Mutations in a minibinder against a bacterial CBS domain-containing protein

Target, a bacterial CBS domain-containing protein: MKTVNDVMQHKLRGGASAEVFSIAPIASVYEAIEMMSDCHVGALPVMIDDKLVGIVSERDYARKVILKDKSSKQTRVSEIMTREVVTVTARDRVADCVDLMTNHHIRHLVVVEEGVVTGMLSLRDLFNEIIDEQSETIGQLEGYIRGGQ

Starting minibinder, the initial template: DDDDDDEDEEVEEFEEELEALLEEFVALAANGDNKKALRAFLRMLIFARKAYVKHVKARRRLSAASRARMRAIFERVPRRAMDYLLAIFDKNDQ

Modelled complex:
């Protein structure tokens, strides 16, 4: 069964940065959105030094800033972030993470190892892994069927 | 060339079958909650794999080009379904 570790390794092979990008709670929402755009991610862990204090997402921006007619440059991340962050470890199973995201109506999980944030997962990351696993499996079966015959 | 036409037809039939699976998934997901939509998506992936194996077995020899075309279809159609599933989740989680 595929795990969070498998997803993280696959993302790295696909060109994702090994660096964990984060944002401070005192930063502006504008800065957070700029970082999300630059890093091609939909959410960021919100941190003070090495301590995880929240998560902020493009959905938070859309719902709590745009729809409220606020200025992203004048709104701080701490004003819109989710403080109760759902976390997982590298050993957690992909299927359980999908269920967790579905049941909590969230799109991102923060990966933590021994109290240290090591990455983030999106629901898209998990579905891509499930699809890629299927493609890898049929490639193996195709080789067996044609090669053995 | 008759052999090339047969391979092209096999690949086209596979694509048609996957597009039909996608259409069925869309219909189910549009009328379901997140768990029903997720279940429909995962079921579609299972049937897509079964369809792939069926069409590979239907031909004694598919060229590398035809296999690449089938592989591309098998990768493309589920990703379209994923995009739709994520949109359904966004709608339902309003």
């Amino acid at each position: 069964m595929k795990t969070v570790n498998d997803v993280m390794q696959h993302k790295l092979r696909g060109g994702a940065s090994a660096e964990v990008f984060s944002i401070a709670p005192i930063a502006s929402v504008y800065e957070a959105i700029e970082m999300m755009s630059d890093c091609h991610v939909g959410a960021l862990p919100v941190m003070i030094d090495d301590k995880l204090v929240g998560i902020v997402s493009e959905r938070d921006y859309a719902r709590k800033v745009i729809l409220k007619d606020k200025s992203s440059k004048q709104t701080r991340v701490s004003e819109i972030m989710t403080r109760e962050v759902v976390t997982v470890t590298a050993r957690d199973r992909v299927a359980d993470c999908v269920d967790l995201m579905t049941n909590h109506h969230i799109r991102h999980l923060v990966v933590v190892e021994e109290g240290v944030v090591t990455g983030m997962l999106s629901l898209r990351d998990l579905f891509n892994e499930i699809i890629d696993e299927q493609s890898e499996t049929i490639g193996q079966l195709e080789g067996y069927i044609r090669g053995g015959q | 060339d008759d052999d090339d036409d047969d391979e092209d037809e096999e690949v086209e039939e596979f694509e048609e079958e996957l597009e039909a699976l996608l259409e069925e998934f869309v219909a189910l997901a549009a009328n379901g909650d997140n768990k029903k939509a997720l279940r429909a998506f995962l079921r579609m992936l299972i049937f897509a794999r079964k369809a792939y194996v069926k069409h590979v077995k239907a031909r004694r020899r598919l060229s590398a080009a035809s296999r690449a075309r089938m592989r591309a279809i098998f990768e493309r159609v589920p990703r379209r379904a994923m995009d739709y599933l994520l949109a359904i989740f966004d709608k339902n989680d309003q």

All structures and changes in binding described here come from computation, not measurement.

When R39S and L62M are introduced into the template, predicted binding improves. Neither binder position, 39 in helix 2 or 62 in a loop, touches the target consistently before or after, so the contacts do not explain the gain. This candidate becomes the template.

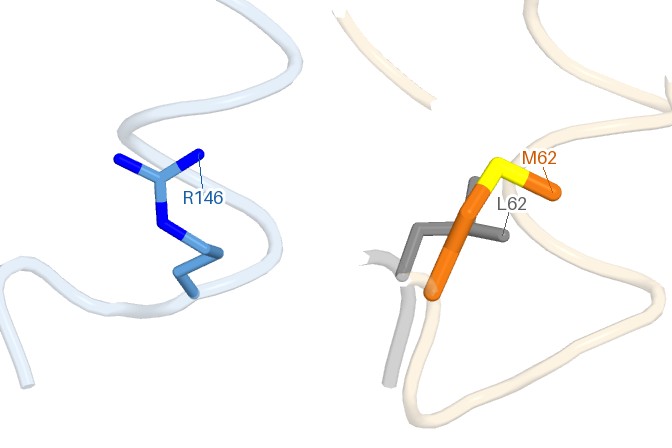
L62M and target R146, with the old side chain in gray, the new in orange and the target in blue. The close-ups each come from a single predicted structure, whose polar contacts are dashed; the text follows the consensus of the predictions, so the two can differ.

The next candidate carries V53R and F74I and is predicted to fall far short of the template. In helix 2, R53 rests against target L141, which valine only grazed. In helix 3, I74 keeps target I138 but loses Q134. Removing the broad ring or placing a charge beside leucine could be responsible. Neither mutation is kept.

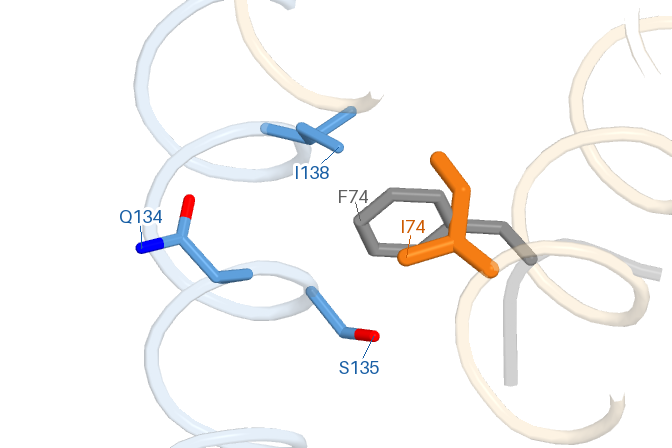
F74I with target Q134, S135 and I138.

With N34G and D83E in place, the modelled binder underperforms the template. G34 gives up faint contact with target T102 and H105, while E83 retains the salt bridge to target R124. Binder F89 and D93 lose hydrogen bonds to target R107 and H105, respectively. Glycine may loosen helix 2, but its effect is not isolated. The template stands.

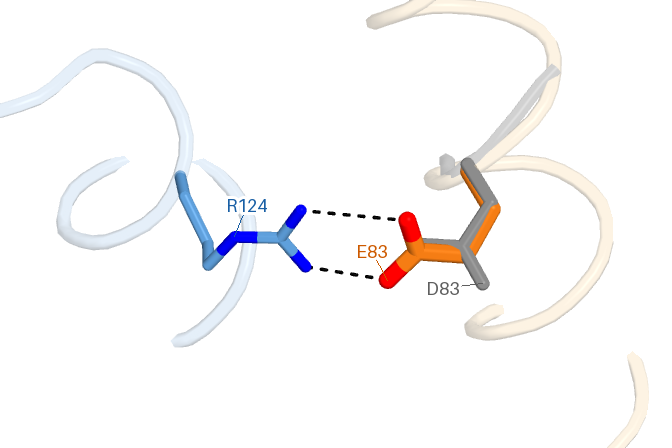
D83E with target R124.

In the L85N, Q94I mutant, predicted binding is greatly diminished. N85 still lies against target F127, and the terminal I94 makes fuller contact with target R63 than glutamine did. A polar amide probably suits the aromatic ring less well than leucine does. Both mutations are dropped.

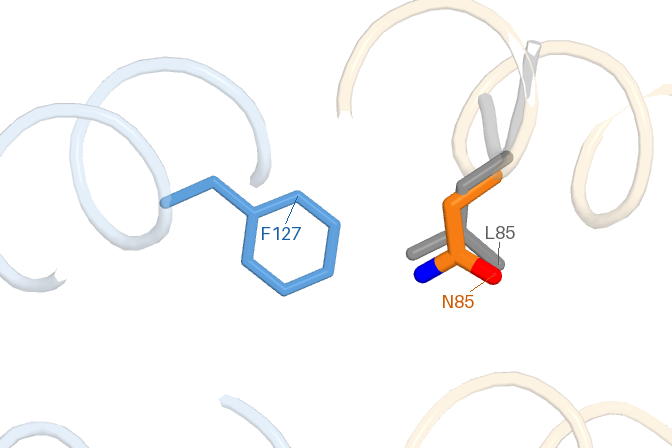
L85N with target F127.

After D83Y and L85R, the binder is expected to show a large loss in affinity. It cannot be placed reliably on the target, so its new contacts are unknown. Tyrosine removes the charge that paired with target R124, and arginine adds one where leucine met target F127; either could be disruptive. The template is unchanged.

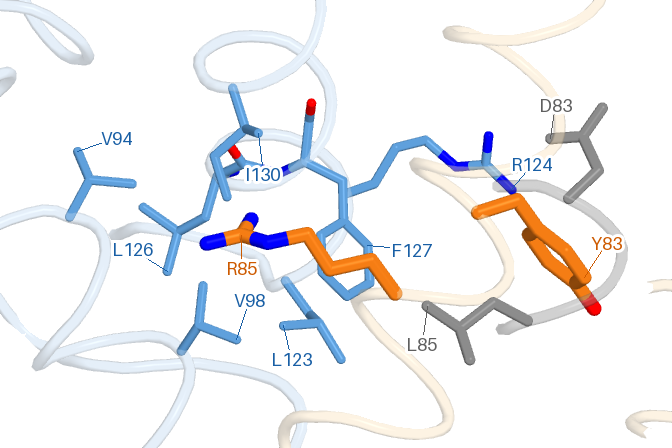
L85R and D83Y laid onto the template's pose, with target residues including L123, R124 and F127.

The pair Y52V and D93H is computed to be strongly destabilizing for binding, and no dependable binding geometry emerges. In the template, Y52 lies against target I138 and hydrogen-bonds to target E142, while D93 hydrogen-bonds to target H105 and pairs with target R107. Valine lacks the reach and hydroxyl, and histidine the negative charge, so both ends of the interface may suffer. Neither is retained.

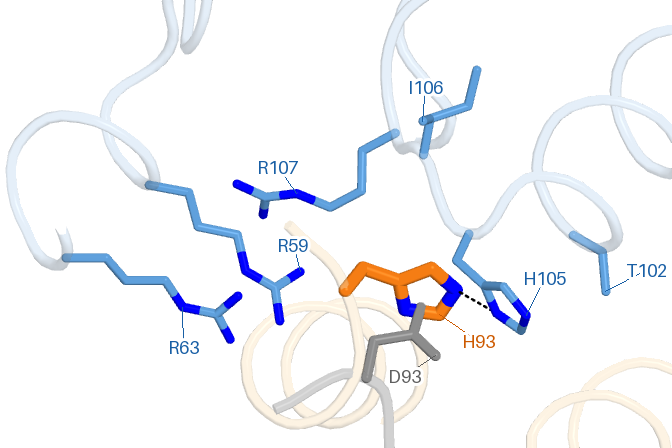
D93H with target R59, R63, H105 and R107.

When R49I and R79H are introduced, predicted binding is essentially unchanged. I49 trades a hydrogen bond to target Q134 for packing and still meets target I138. H79 stays against target I131 but lacks the salt bridge to target D132. These polar links appear dispensable, at least in this combination. The template stays as it is.

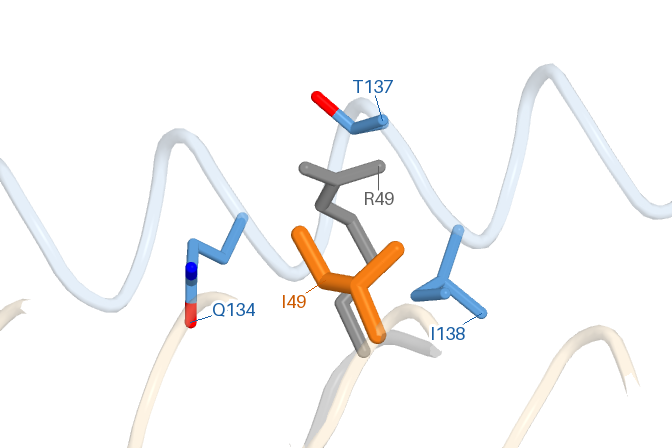
R49I with target Q134, T137 and I138.

A candidate carrying M82A and D83P is predicted to bind far more weakly than the template, and its placement is uncertain. M82 had spanned target R124, F127, N128 and I131, a surface alanine is too small to cover. Proline removes the charge facing target R124 and may also distort helix 3. The candidate is set aside.

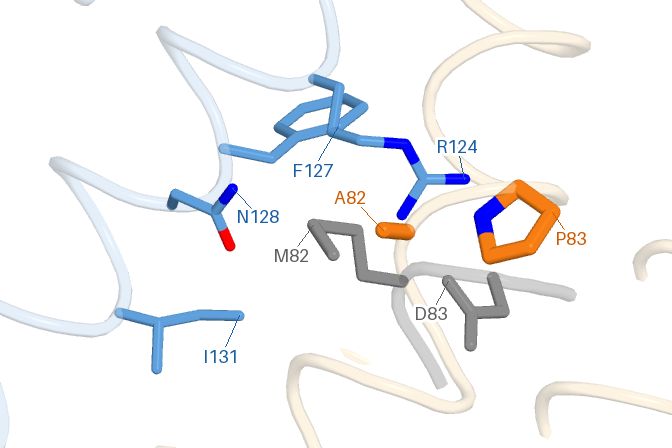
M82A and D83P laid onto the template's pose, with target R124, F127, N128 and I131.

With L42P and E75D in place, the modelled binder underperforms the template by a wide margin. P42 loses a marginal contact with target I130, whereas D75 hydrogen-bonds to target S135, which glutamate only brushed. Such small changes hardly explain the loss; proline, lacking a backbone amide hydrogen, may instead disturb helix 2. Neither mutation advances.

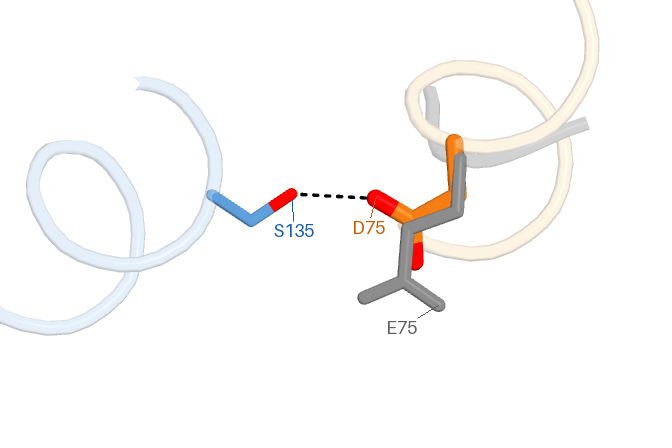
E75D with target S135.

In the L38F, P78L mutant, predicted binding is enhanced. F38 keeps leucine's contacts with target V98 and F127 and also reaches target I130, plausibly filling this hydrophobic patch more fully. L78 meets target I131 as proline did, but may suit helix 3 better. Their contributions cannot be separated, and both join R39S and L62M in the new template.

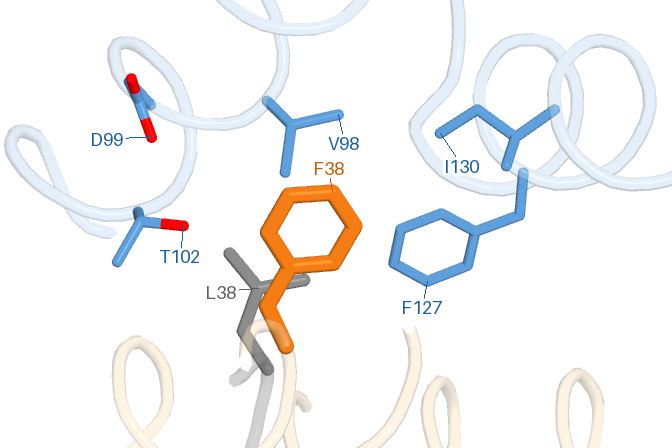
L38F with target V98, F127 and I130.

After L45N and V56R, the binder is expected to roughly equal the template in affinity. N45 touches target Q134 as leucine did, and R56 reaches target I145, where valine had no stable contact. Binder R49 and V53 lose target L141, however, and binder K57 loses target I145, so gains and losses may cancel. The pair is not adopted.

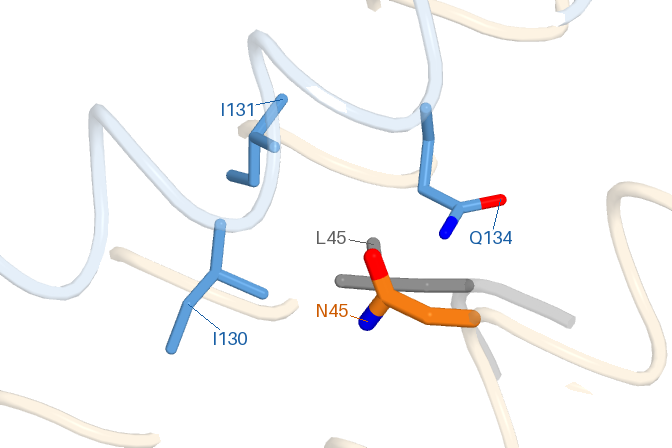
L45N with target I130, I131 and Q134.

The pair K36E and K91R is computed to be neutral for binding. Neither position engages the target steadily with either side chain, which may be why even a charge reversal is tolerated. The template is retained.

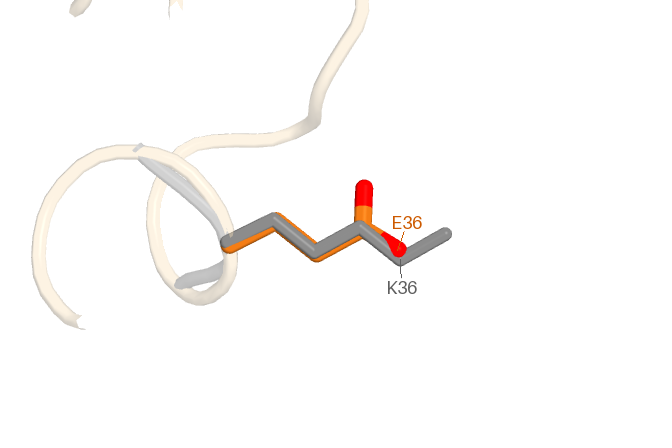
K36E, with no target residue near enough to draw.

When N34H and V53L are introduced, predicted binding weakens. H34 still skims target T102 but no longer R107, and L53, although larger than valine, keeps target L141 while losing I145. Binder F89 also leaves target F127, and binder D93 loses its hydrogen bond to target H105, suggesting a shift in fit. Both mutations are discarded.

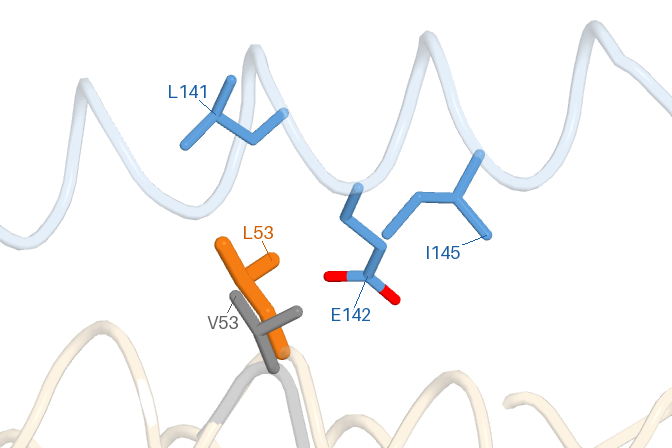
V53L with target L141, E142 and I145.

A candidate carrying M82S and F89N is predicted to perform far below the template. S82 only grazes target F127 and I131, where methionine was well packed. N89 keeps target L123 but loses target F127 and R107, including the backbone hydrogen bond to the latter. Small polar residues probably leave this largely hydrophobic face poorly covered. The template stands.

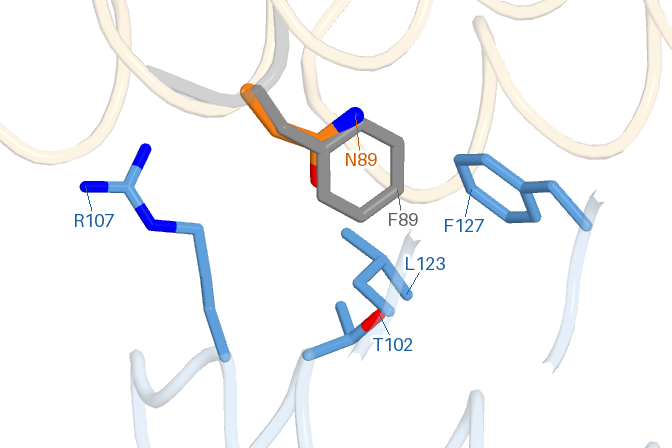
F89N with target T102, R107, L123 and F127.

With E75I and F89L in place, the modelled binder greatly underperforms the template. I75 makes fuller contact with target S135. L89 preserves the backbone hydrogen bond to target R107 but loses the ring's packing against target R107, L123 and F127. Hydrophobicity alone thus seems insufficient at 89, although E75I may contribute. Neither is kept.

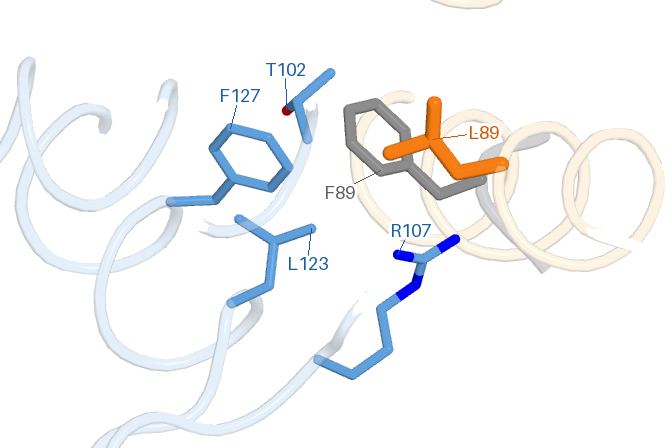
F89L with target T102, R107, L123 and F127.

In the F38W, D93L mutant, predicted binding is diminished. W38 retains phenylalanine's contacts and adds a hydrogen bond to target D99. L93 sits among target R59, H105, I106 and R107, but forfeits the hydrogen bond to H105 and the salt bridge to R107. Losing the carboxylate at this basic site may outweigh any benefit from tryptophan. The template is unchanged.

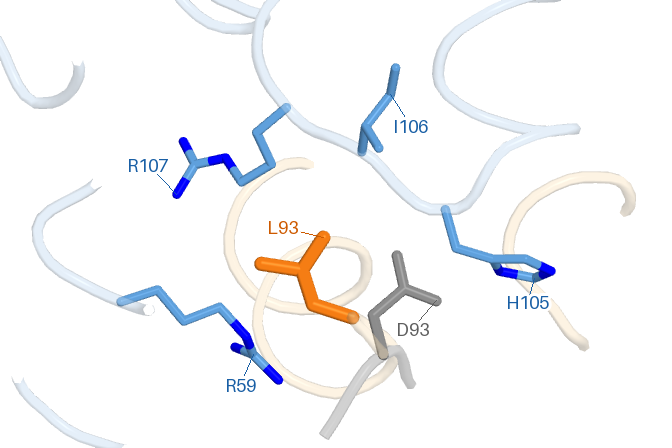
D93L with target R59, H105, I106 and R107.

The best design carries L38F, R39S, L62M and P78L, has a confidently modelled interface and is predicted to bind better than the start: DDDDDDEDEEVEEFEEELEALLEEFVALAANGDNKKAFSAFLRMLIFARKAYVKHVKARRRMSAASRARMRAIFERVLRRAMDYLLAIFDKNDQ

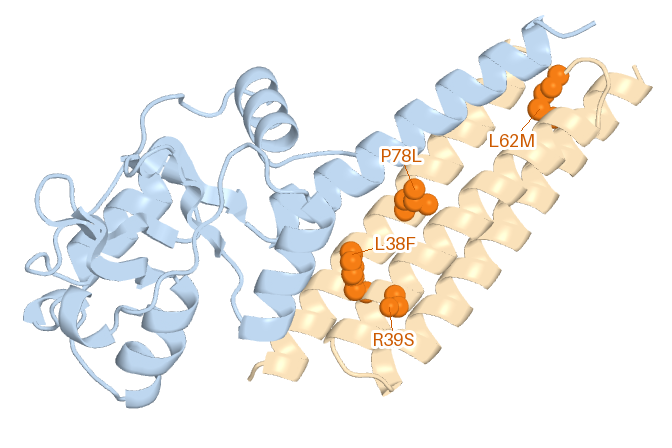
The final complex, with the target in pale blue, the binder in pale orange and the mutated side chains as orange spheres.

The predictions favor large nonpolar side chains on binder helices 2 and 3 over the target patch formed by V98, L123, F127, I130 and I131. In the binder, this means phenylalanine at 38 and 89, methionine at 82 and leucine at 78 and 85, supported by the untested F41 and L86. Beside this patch, they favor binder D93 facing target H105 and R107, while binder D83 and D90 pair with target R124 and R107, respectively. At the other end, binder Y52, V53 and F74 supply aromatic and compact nonpolar groups along the target helix from Q134 to I145, with Y52 hydrogen-bonding to target E142.

Binder positions 36, 45, 49, 56, 79 and 91 tolerate the substitutions tried. The predictions disfavor new prolines within the helices, small, polar or charged residues facing target F127, loss of the aromatic rings at binder 52, 74 and 89, and loss of the acid at 93. Because every candidate changes two positions together, each single-position preference remains an inference.